The binding site on this target, a bacterial DUF1653 domain-containing protein, posed a mixed chemical problem: acidic side chains, exposed loop backbone and small hydrophobic patches of valine, leucine and proline all lay within reach of one nanobody. Each called for different chemistry, and a mutation that suited one could disturb the fit against another. All structures and effects described here came from computational prediction, and real binding may differ.

Target sequence: MSDDNTASTADGESFGVEPGTYRHFKGARYEVIGVGRHSETEEPYVFYQTTTTPPTSWVRPLVMFVEPVSRDGYEGPRFARVEDAAD

Starting nanobody: QVQLVESGGGLVQAGGSLRLSCAASGSFDRILLMGWYRQAPGKERELVAAIVGDGYRKYADSVKGRFTISRDNAKNTVYLQMNSLKPEDTAVYYCNFVVREIISGRRYDYAYWGKGTPVTVSS

Backbone model:
Amino acid sequence: MSDDNTASTADGESFGVEPGTYRHFKGARYEVIGVGRHSETEEPYVFYQTTTTPPTSWVRPLVMFVEPVSRDGYEGPRFARVEDAAD
Amino acid sequence: QVQLVESGGGLVQAGGSLRLSCAASGSFDRILLMGWYRQAPGKERELVAAIVGDGYRKYADSVKGRFTISRDNAKNTVYLQMNSLKPEDTAVYYCNFVVREIISGRRYDYAYWGKGTPVTVSS
């Protein structure tokens, strides 16, 4: 499978994207519900929702969720964890 | 602070191979993504390959089967093996790490970029 001694993620590992509030680089906030793998390709996807009532639910590839963005004076991940205190 | 040091670029004939390396120094809690991006003249920067978490590797369709991303976790180093190079692979290649740092008990996610290493594939 992997060539680089990477640990398995088969047990639902979050890839560092744990549930909680994230900010999109344009400013909107979203709640990450969890990370799942596409059952056929094994690609991890982030399941997240708007903060509206009712919420809109979205998924996107985890690579795209955490990818760097350099746009309009911003340099950082597309979605960044909104800081609550780290426990 | 994280600093990235790239190496391995240069001029190569079509059909040839190059291996890029990028080492990260500094302190962080977790790596969310290690990746290689490229930018050809007049084009936007595009993903070439990335590793997320501890294992999933993603490739651009244009390099699948020819390029291999790998890493050495002990050295915080990511590699890109580029085989069967084509003139259309000519670009500046940038390594990128997206990391989580803990500063005064708070978590912050940052993206760091290398300075870029030119790759020229001649026909």

Residues are numbered sequentially along each chain, not by an antibody scheme. Every mutation was made in the nanobody, and each mutant was built on, and compared with, the best design so far.

## Mutant 1: R30→L and G55→P

R30 in CDR1 rested against target G16, while G55 in CDR2 had no stable partner. The model indicated that the pair left the interface about as strong as before, and the starting design was retained.

The nanobody shifted, placing L30 against target S8 and A10, and P55 stayed out of contact. Position 30 seemed to have traded one small contact surface for another.

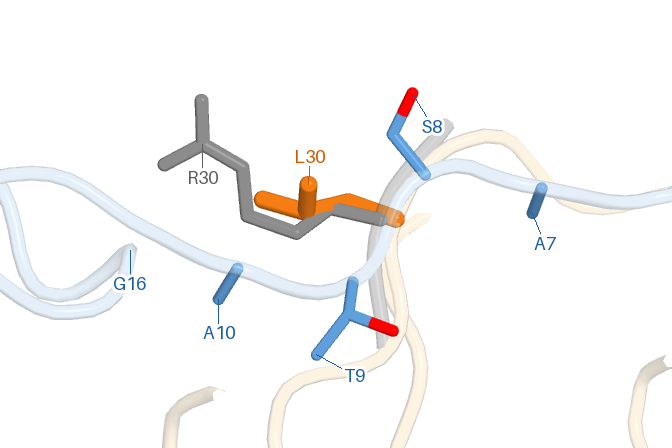
R30→L near target S8, A10 and G16, with the old binder laid onto the new pose, the old side chain gray, the new one orange and target residues blue. Dashes in these pictures mark polar contacts in a single prediction; the description keeps to bonds found in a majority of the models.

## Mutant 2: R30→F and R100→I

R30 was changed again, this time with R100 in CDR3, which formed a salt bridge with target E18 and a hydrogen bond to the backbone of G16. For this binder, the pair was predicted to help binding, and both mutations were carried forward.

In a shifted pose, F30 packed on target A7 and I100 only grazed G16. The nanobody's R107 took over hydrogen bonding to the G16 backbone, while its R106 eased away from target E83. That handover may have made R100 dispensable, but neither mutation could be credited separately.

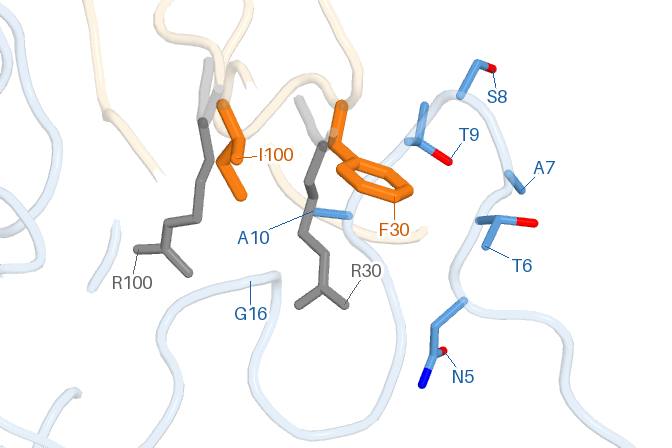
R30→F and R100→I, with target A7, S8, A10 and G16.

## Mutant 3: R106→G and R107→K

In CDR3, R106 only brushed target E83 and A86. R107 hydrogen-bonded to G16, made a backbone hydrogen bond to E83 and packed on the target's R81 despite their like charges. The model returned impaired binding for this pair, which was dropped.

K107 formed a salt bridge with target E18 and stayed against R81, but both hydrogen bonds were gone, and G106 scarcely reached E83. Lysine keeps arginine's charge with fewer hydrogen-bond donors, and glycine can loosen a loop, so either could have contributed.

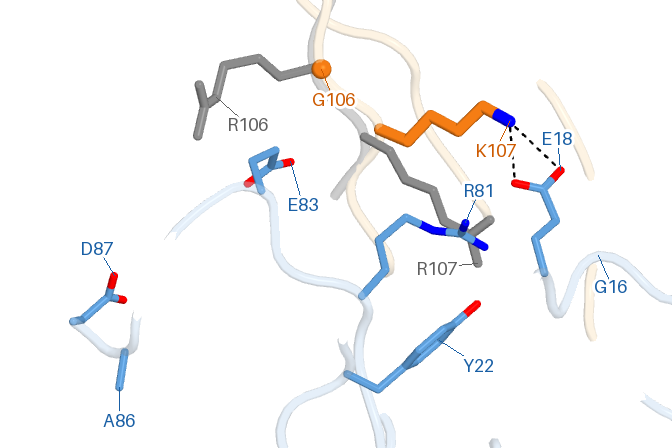
R106→G and R107→K, with target G16, E18, R81 and E83.

## Mutant 4: G53→S

G53 in CDR2 lay at the edge of contact with target F15. With serine there, the prediction was for essentially no change in binding, so glycine stayed.

S53 packed on F15 and hydrogen-bonded to its backbone, and the nanobody's D54 also met F15. The new bond may simply have replaced bonds to water, leaving little net gain.

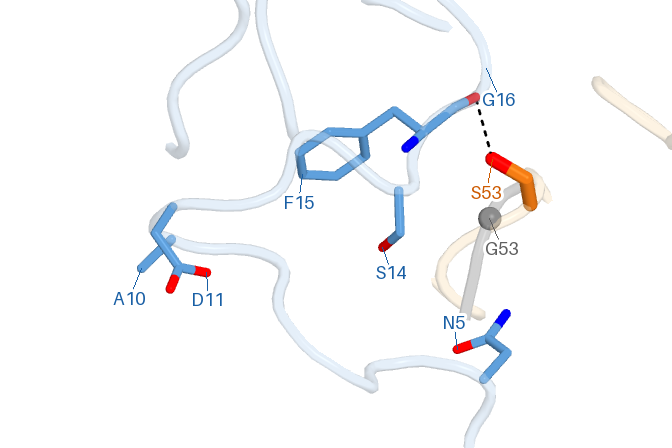
G53→S beside target S14, F15 and G16.

## Mutant 5: R106→A

This mutation altered only R106, with its faint contacts to target E83 and A86. When it was introduced into the best design so far, predicted binding weakened, and arginine was kept.

A106 hardly touched E83, and the nanobody's D109 lost its packing on target P77. The direct contacts explained little. Since both mutants lacking R106 fared worse, it may have supported the loop's shape or offered longer-range attraction to the target's acidic tail.

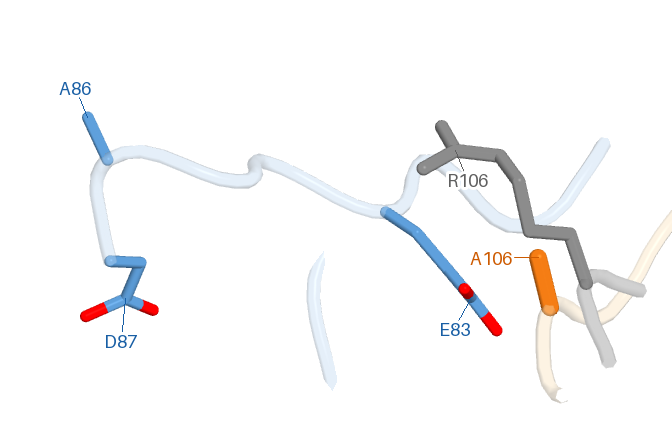
R106→A near target E83, A86 and D87.

## Mutant 6: V52→T

V52 in CDR2 packed on L62 and V63 in a target helix. With threonine in its place, predicted binding went up, and this became the best design so far.

T52 kept only the L62 contact, but new packing appeared nearby: nanobody F30 on target S14, L32 on V66 and D54 on F15. Threonine has nearly valine's shape, with a hydroxyl replacing one methyl. It made no hydrogen bond to the target, so the benefit may have come from how the neighboring loops settled.

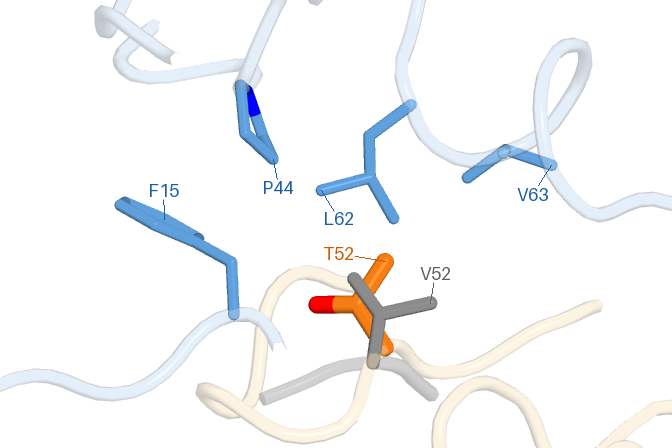
V52→T, with target F15, L62 and V63.

## Mutant 7: G53→S

Serine was tried again with T52 in place, where G53 lightly touched target S14. The model suggested that the interface was about as strong either way, and the mutation was not kept.

S53 hydrogen-bonded to the backbone of target S14 and F15, but nanobody L32 lost V66 and T52 lost L62. Polar gains and packing losses may have cancelled.

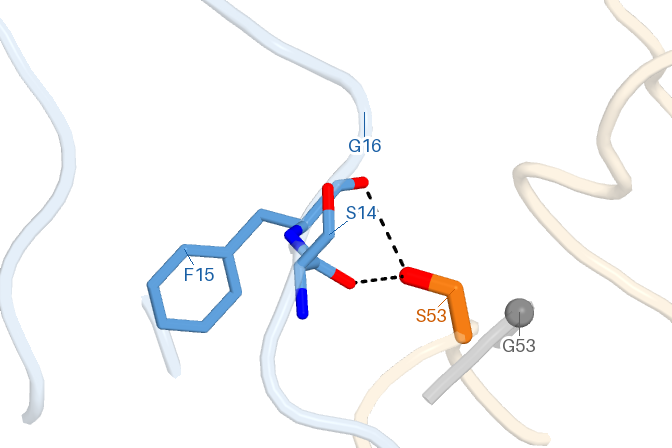
G53→S against target S14, F15 and G16.

## Mutant 8: N96→F

N96, at the base of CDR3, packed on target P68. In this binder, phenylalanine was expected to help binding, and it was carried forward.

F96 also packed on P68. The pose shifted, and framework Y37 gained a hydrogen bond to target E67 while nanobody L32 left V66. Aromatic faces stack well on proline, whose ring offers an amide no hydrogen-bond partner, so better-matched packing was a plausible cause.

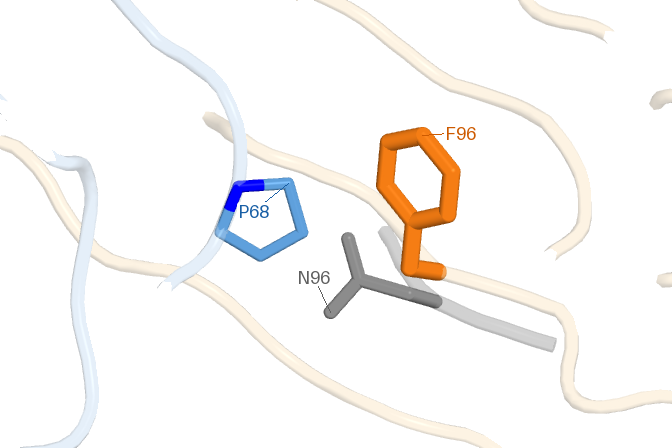
N96→F at target P68.

## Mutant 9: Y59→F

Y59 in CDR2 made only glancing contact with target D4. Modelled binding was essentially unaltered without its hydroxyl, and tyrosine stayed.

F59 had no lasting target contact, suggesting that the touch on D4 had been worth little.

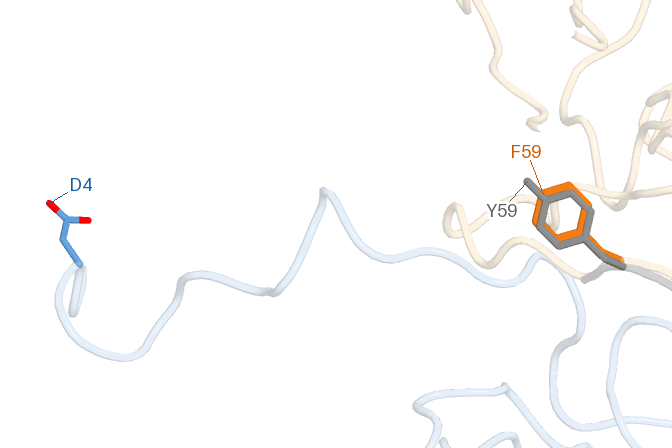
Y59→F near target D4.

## Mutant 10: Y110→R

Y110 in CDR3 just reached target P77. The predicted result of arginine there was no real change in binding, so it was not adopted.

R110 was equally marginal against P77, and nanobody R107 lost its backbone hydrogen bond to target E83. The added positive charge found no acidic partner, which probably limited its value.

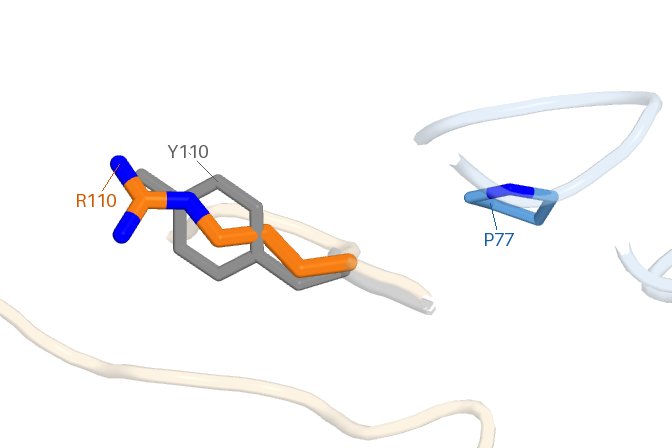
Y110→R beside target P77.

## Mutant 11: Y56→K

Y56 in CDR2 lay across E42, E43 and P44 of a target strand. When lysine was introduced, computed binding weakened, and the mutation was discarded.

The pose shifted and K56 retained only P44, although nanobody R106 gained a hydrogen bond to the backbone of target E83. Lysine formed no salt bridge with either glutamate. This acidic stretch apparently served as a packing surface, better covered by a flat ring than by a flexible chain.

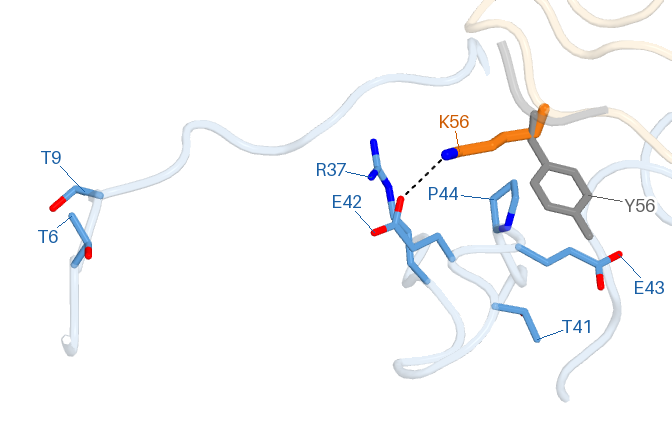
Y56→K, with target R37, E42, E43 and P44.

## Mutant 12: L32→I and Y59→N

L32 in CDR1 packed on target G16, and Y59 skimmed D4. With both mutated, predicted binding stayed put, as did the best design so far.

I32 touched target G16 and V66, while N59 made no stable contact. A similarly sized aliphatic residue seemed acceptable at 32, and position 59 again appeared peripheral.

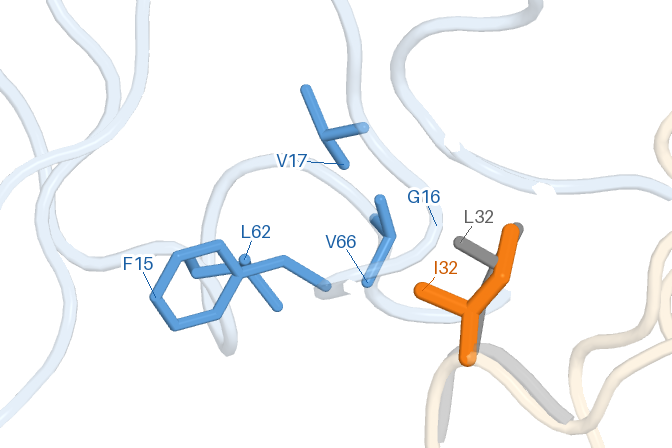
L32→I among target G16, V17 and V66.

## Mutant 13: F30→Y

By this stage F30 lay along target S14, F15 and G16. According to the model, tyrosine left the strength of the interface intact, and phenylalanine was retained.

Y30 hydrogen-bonded to the S14 backbone and still packed on F15 and G16, while nanobody L32 regained target V66. The shared ring probably did most of the work.

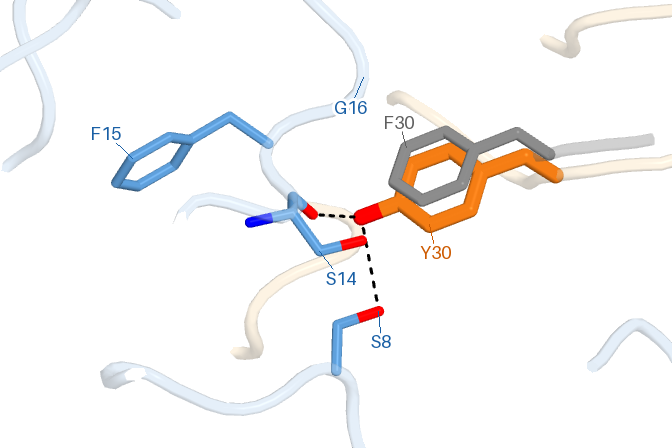
F30→Y along target S14, F15 and G16.

## Mutant 14: Y56→K and R57→Y

Y56 covered target E42, E43 and P44, and its CDR2 neighbor R57 packed on D4. For this binder, the pair was predicted to hinder binding and was set aside.

K56 again kept only P44, and now sat near the like charge of target R37. Y57 lost D4. Salt bridges from nanobody D54 to target R37 and from nanobody R107 to target E18 also disappeared. Since lysine at 56 had been unfavorable alone, it was the likelier cause.

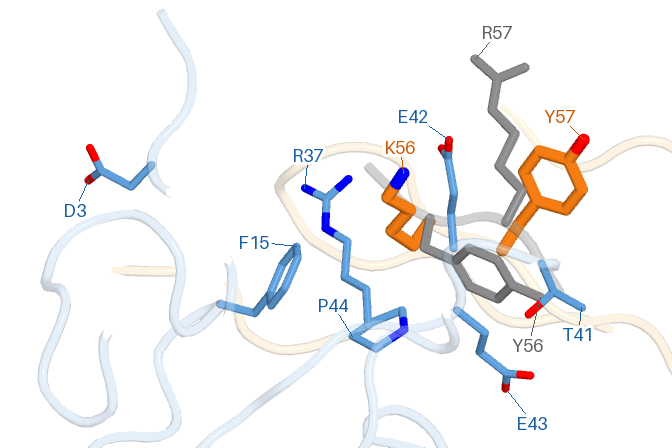
Y56→K and R57→Y, with target R37, E42, E43 and P44.

## Mutant 15: A50→G and R57→K

In CDR2, A50 barely met target V63, and R57 rested on D4. The model returned much the same binding for this pair, and neither mutation was kept.

G50 and K57 both lacked stable target contacts, while nanobody L32 picked up V66. The lost contacts were probably minor.

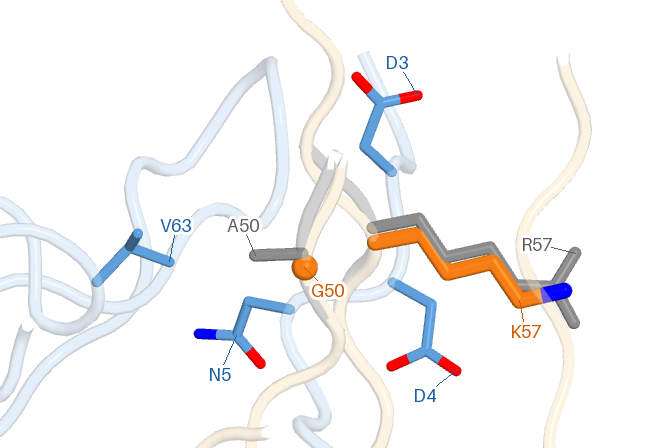
A50→G and R57→K, with target D4 and V63.

## Mutant 16: L32→F and Y110→I

L32 packed on target G16, and Y110 sat at the fringe of P77. Taking on both mutations brought a predicted loss of binding, so they were dropped.

F32 reached target G16, V17 and V66, I110 grazed E75 through P77, and nanobody A111 gained a backbone hydrogen bond with E75. However, nanobody I100 and R107 both lost G16, and Y37 lost its bond to target E67. The larger ring may have crowded CDR3 away from G16, though an effect of I110 could not be excluded.

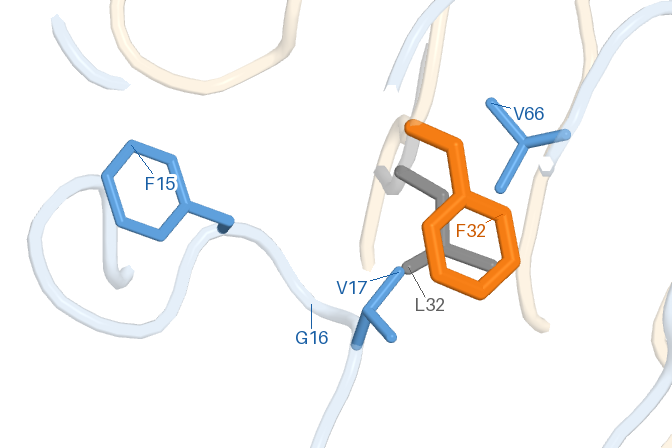
L32→F among target G16, V17 and V66.

## Mutant 17: G55→H and Y56→F

G55 still had no stable partner, and Y56 spanned target E42, E43 and P44. Introducing both mutations left modelled binding essentially unchanged, and the best design so far stood.

H55 stayed clear of the target, F56 preserved tyrosine's packing, and nanobody R106 gained a hydrogen bond to the backbone of target E83. Keeping a ring at 56 appeared sufficient.

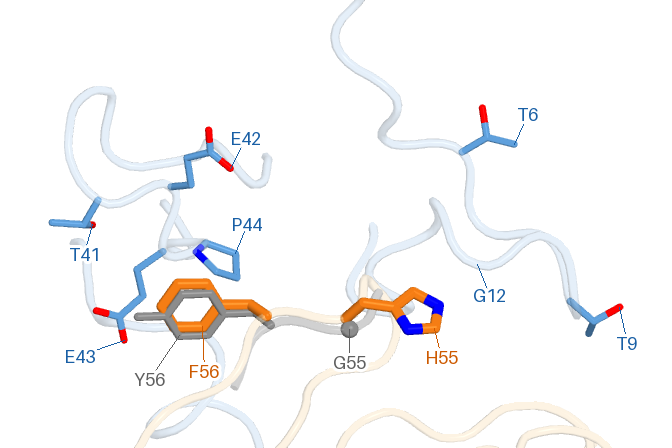
G55→H and Y56→F, with target E42, E43 and P44.

## Mutant 18: Y56→F

Here the only change was to remove the hydroxyl from Y56, on the same target strand. Predicted binding held level, and tyrosine remained.

F56 packed on target E42, E43 and P44, and nanobody K58 added packing on E43. Set beside the lysine mutants, this suggested that the ring mattered and the hydroxyl did not.

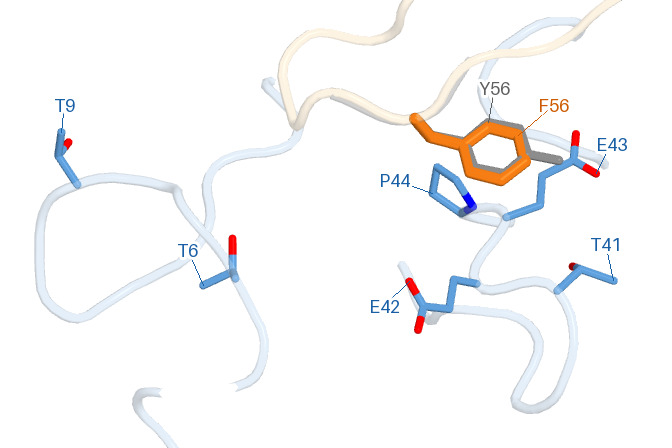
Y56→F over target E42, E43 and P44.

## What this target wants from a binder

The best design overall was mutant 8, carrying R30→F, V52→T, N96→F and R100→I. It was predicted to bind far better than the starting nanobody, with a confidently modelled interface.

Final nanobody: QVQLVESGGGLVQAGGSLRLSCAASGSFDFILLMGWYRQAPGKERELVAAITGDGYRKYADSVKGRFTISRDNAKNTVYLQMNSLKPEDTAVYYCFFVVIEIISGRRYDYAYWGKGTPVTVSS

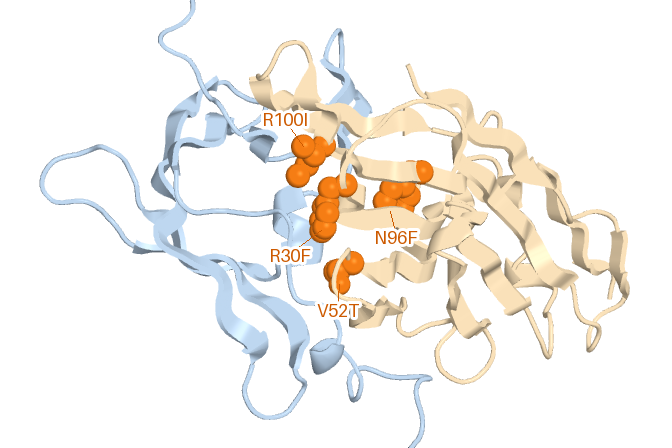
The final complex, with the target pale blue, the nanobody pale orange and the side chains that differ from the start as orange spheres.

The predictions favored aromatic rings on the target's exposed surfaces: phenylalanine at nanobody position 96 on target P68, tyrosine or phenylalanine at 56 across E42 to P44, and either ring at 30 along S14 to G16, although F30 arrived together with I100. Nanobody Y37, V98, A111 and W113 completed the packing around P68. On the target helix, they favored threonine over valine at 52, beside L62, while nanobody L33 covered V63 and V66. Leucine or isoleucine suited position 32.

Charged residues in the final model had specific partners: nanobody D54 with target R37, K58 with E43, and R107 with E18. R107 also bonded to the backbone at G16 and E83, and the predictions favored keeping both it and R106.

The changes to avoid were lysine at 56, a small residue at 106 and, less certainly, phenylalanine at 32. Extra hydrogen bonds from positions 30 and 53 brought no predicted gain, and peripheral positions such as 55 and 59 appeared to offer little.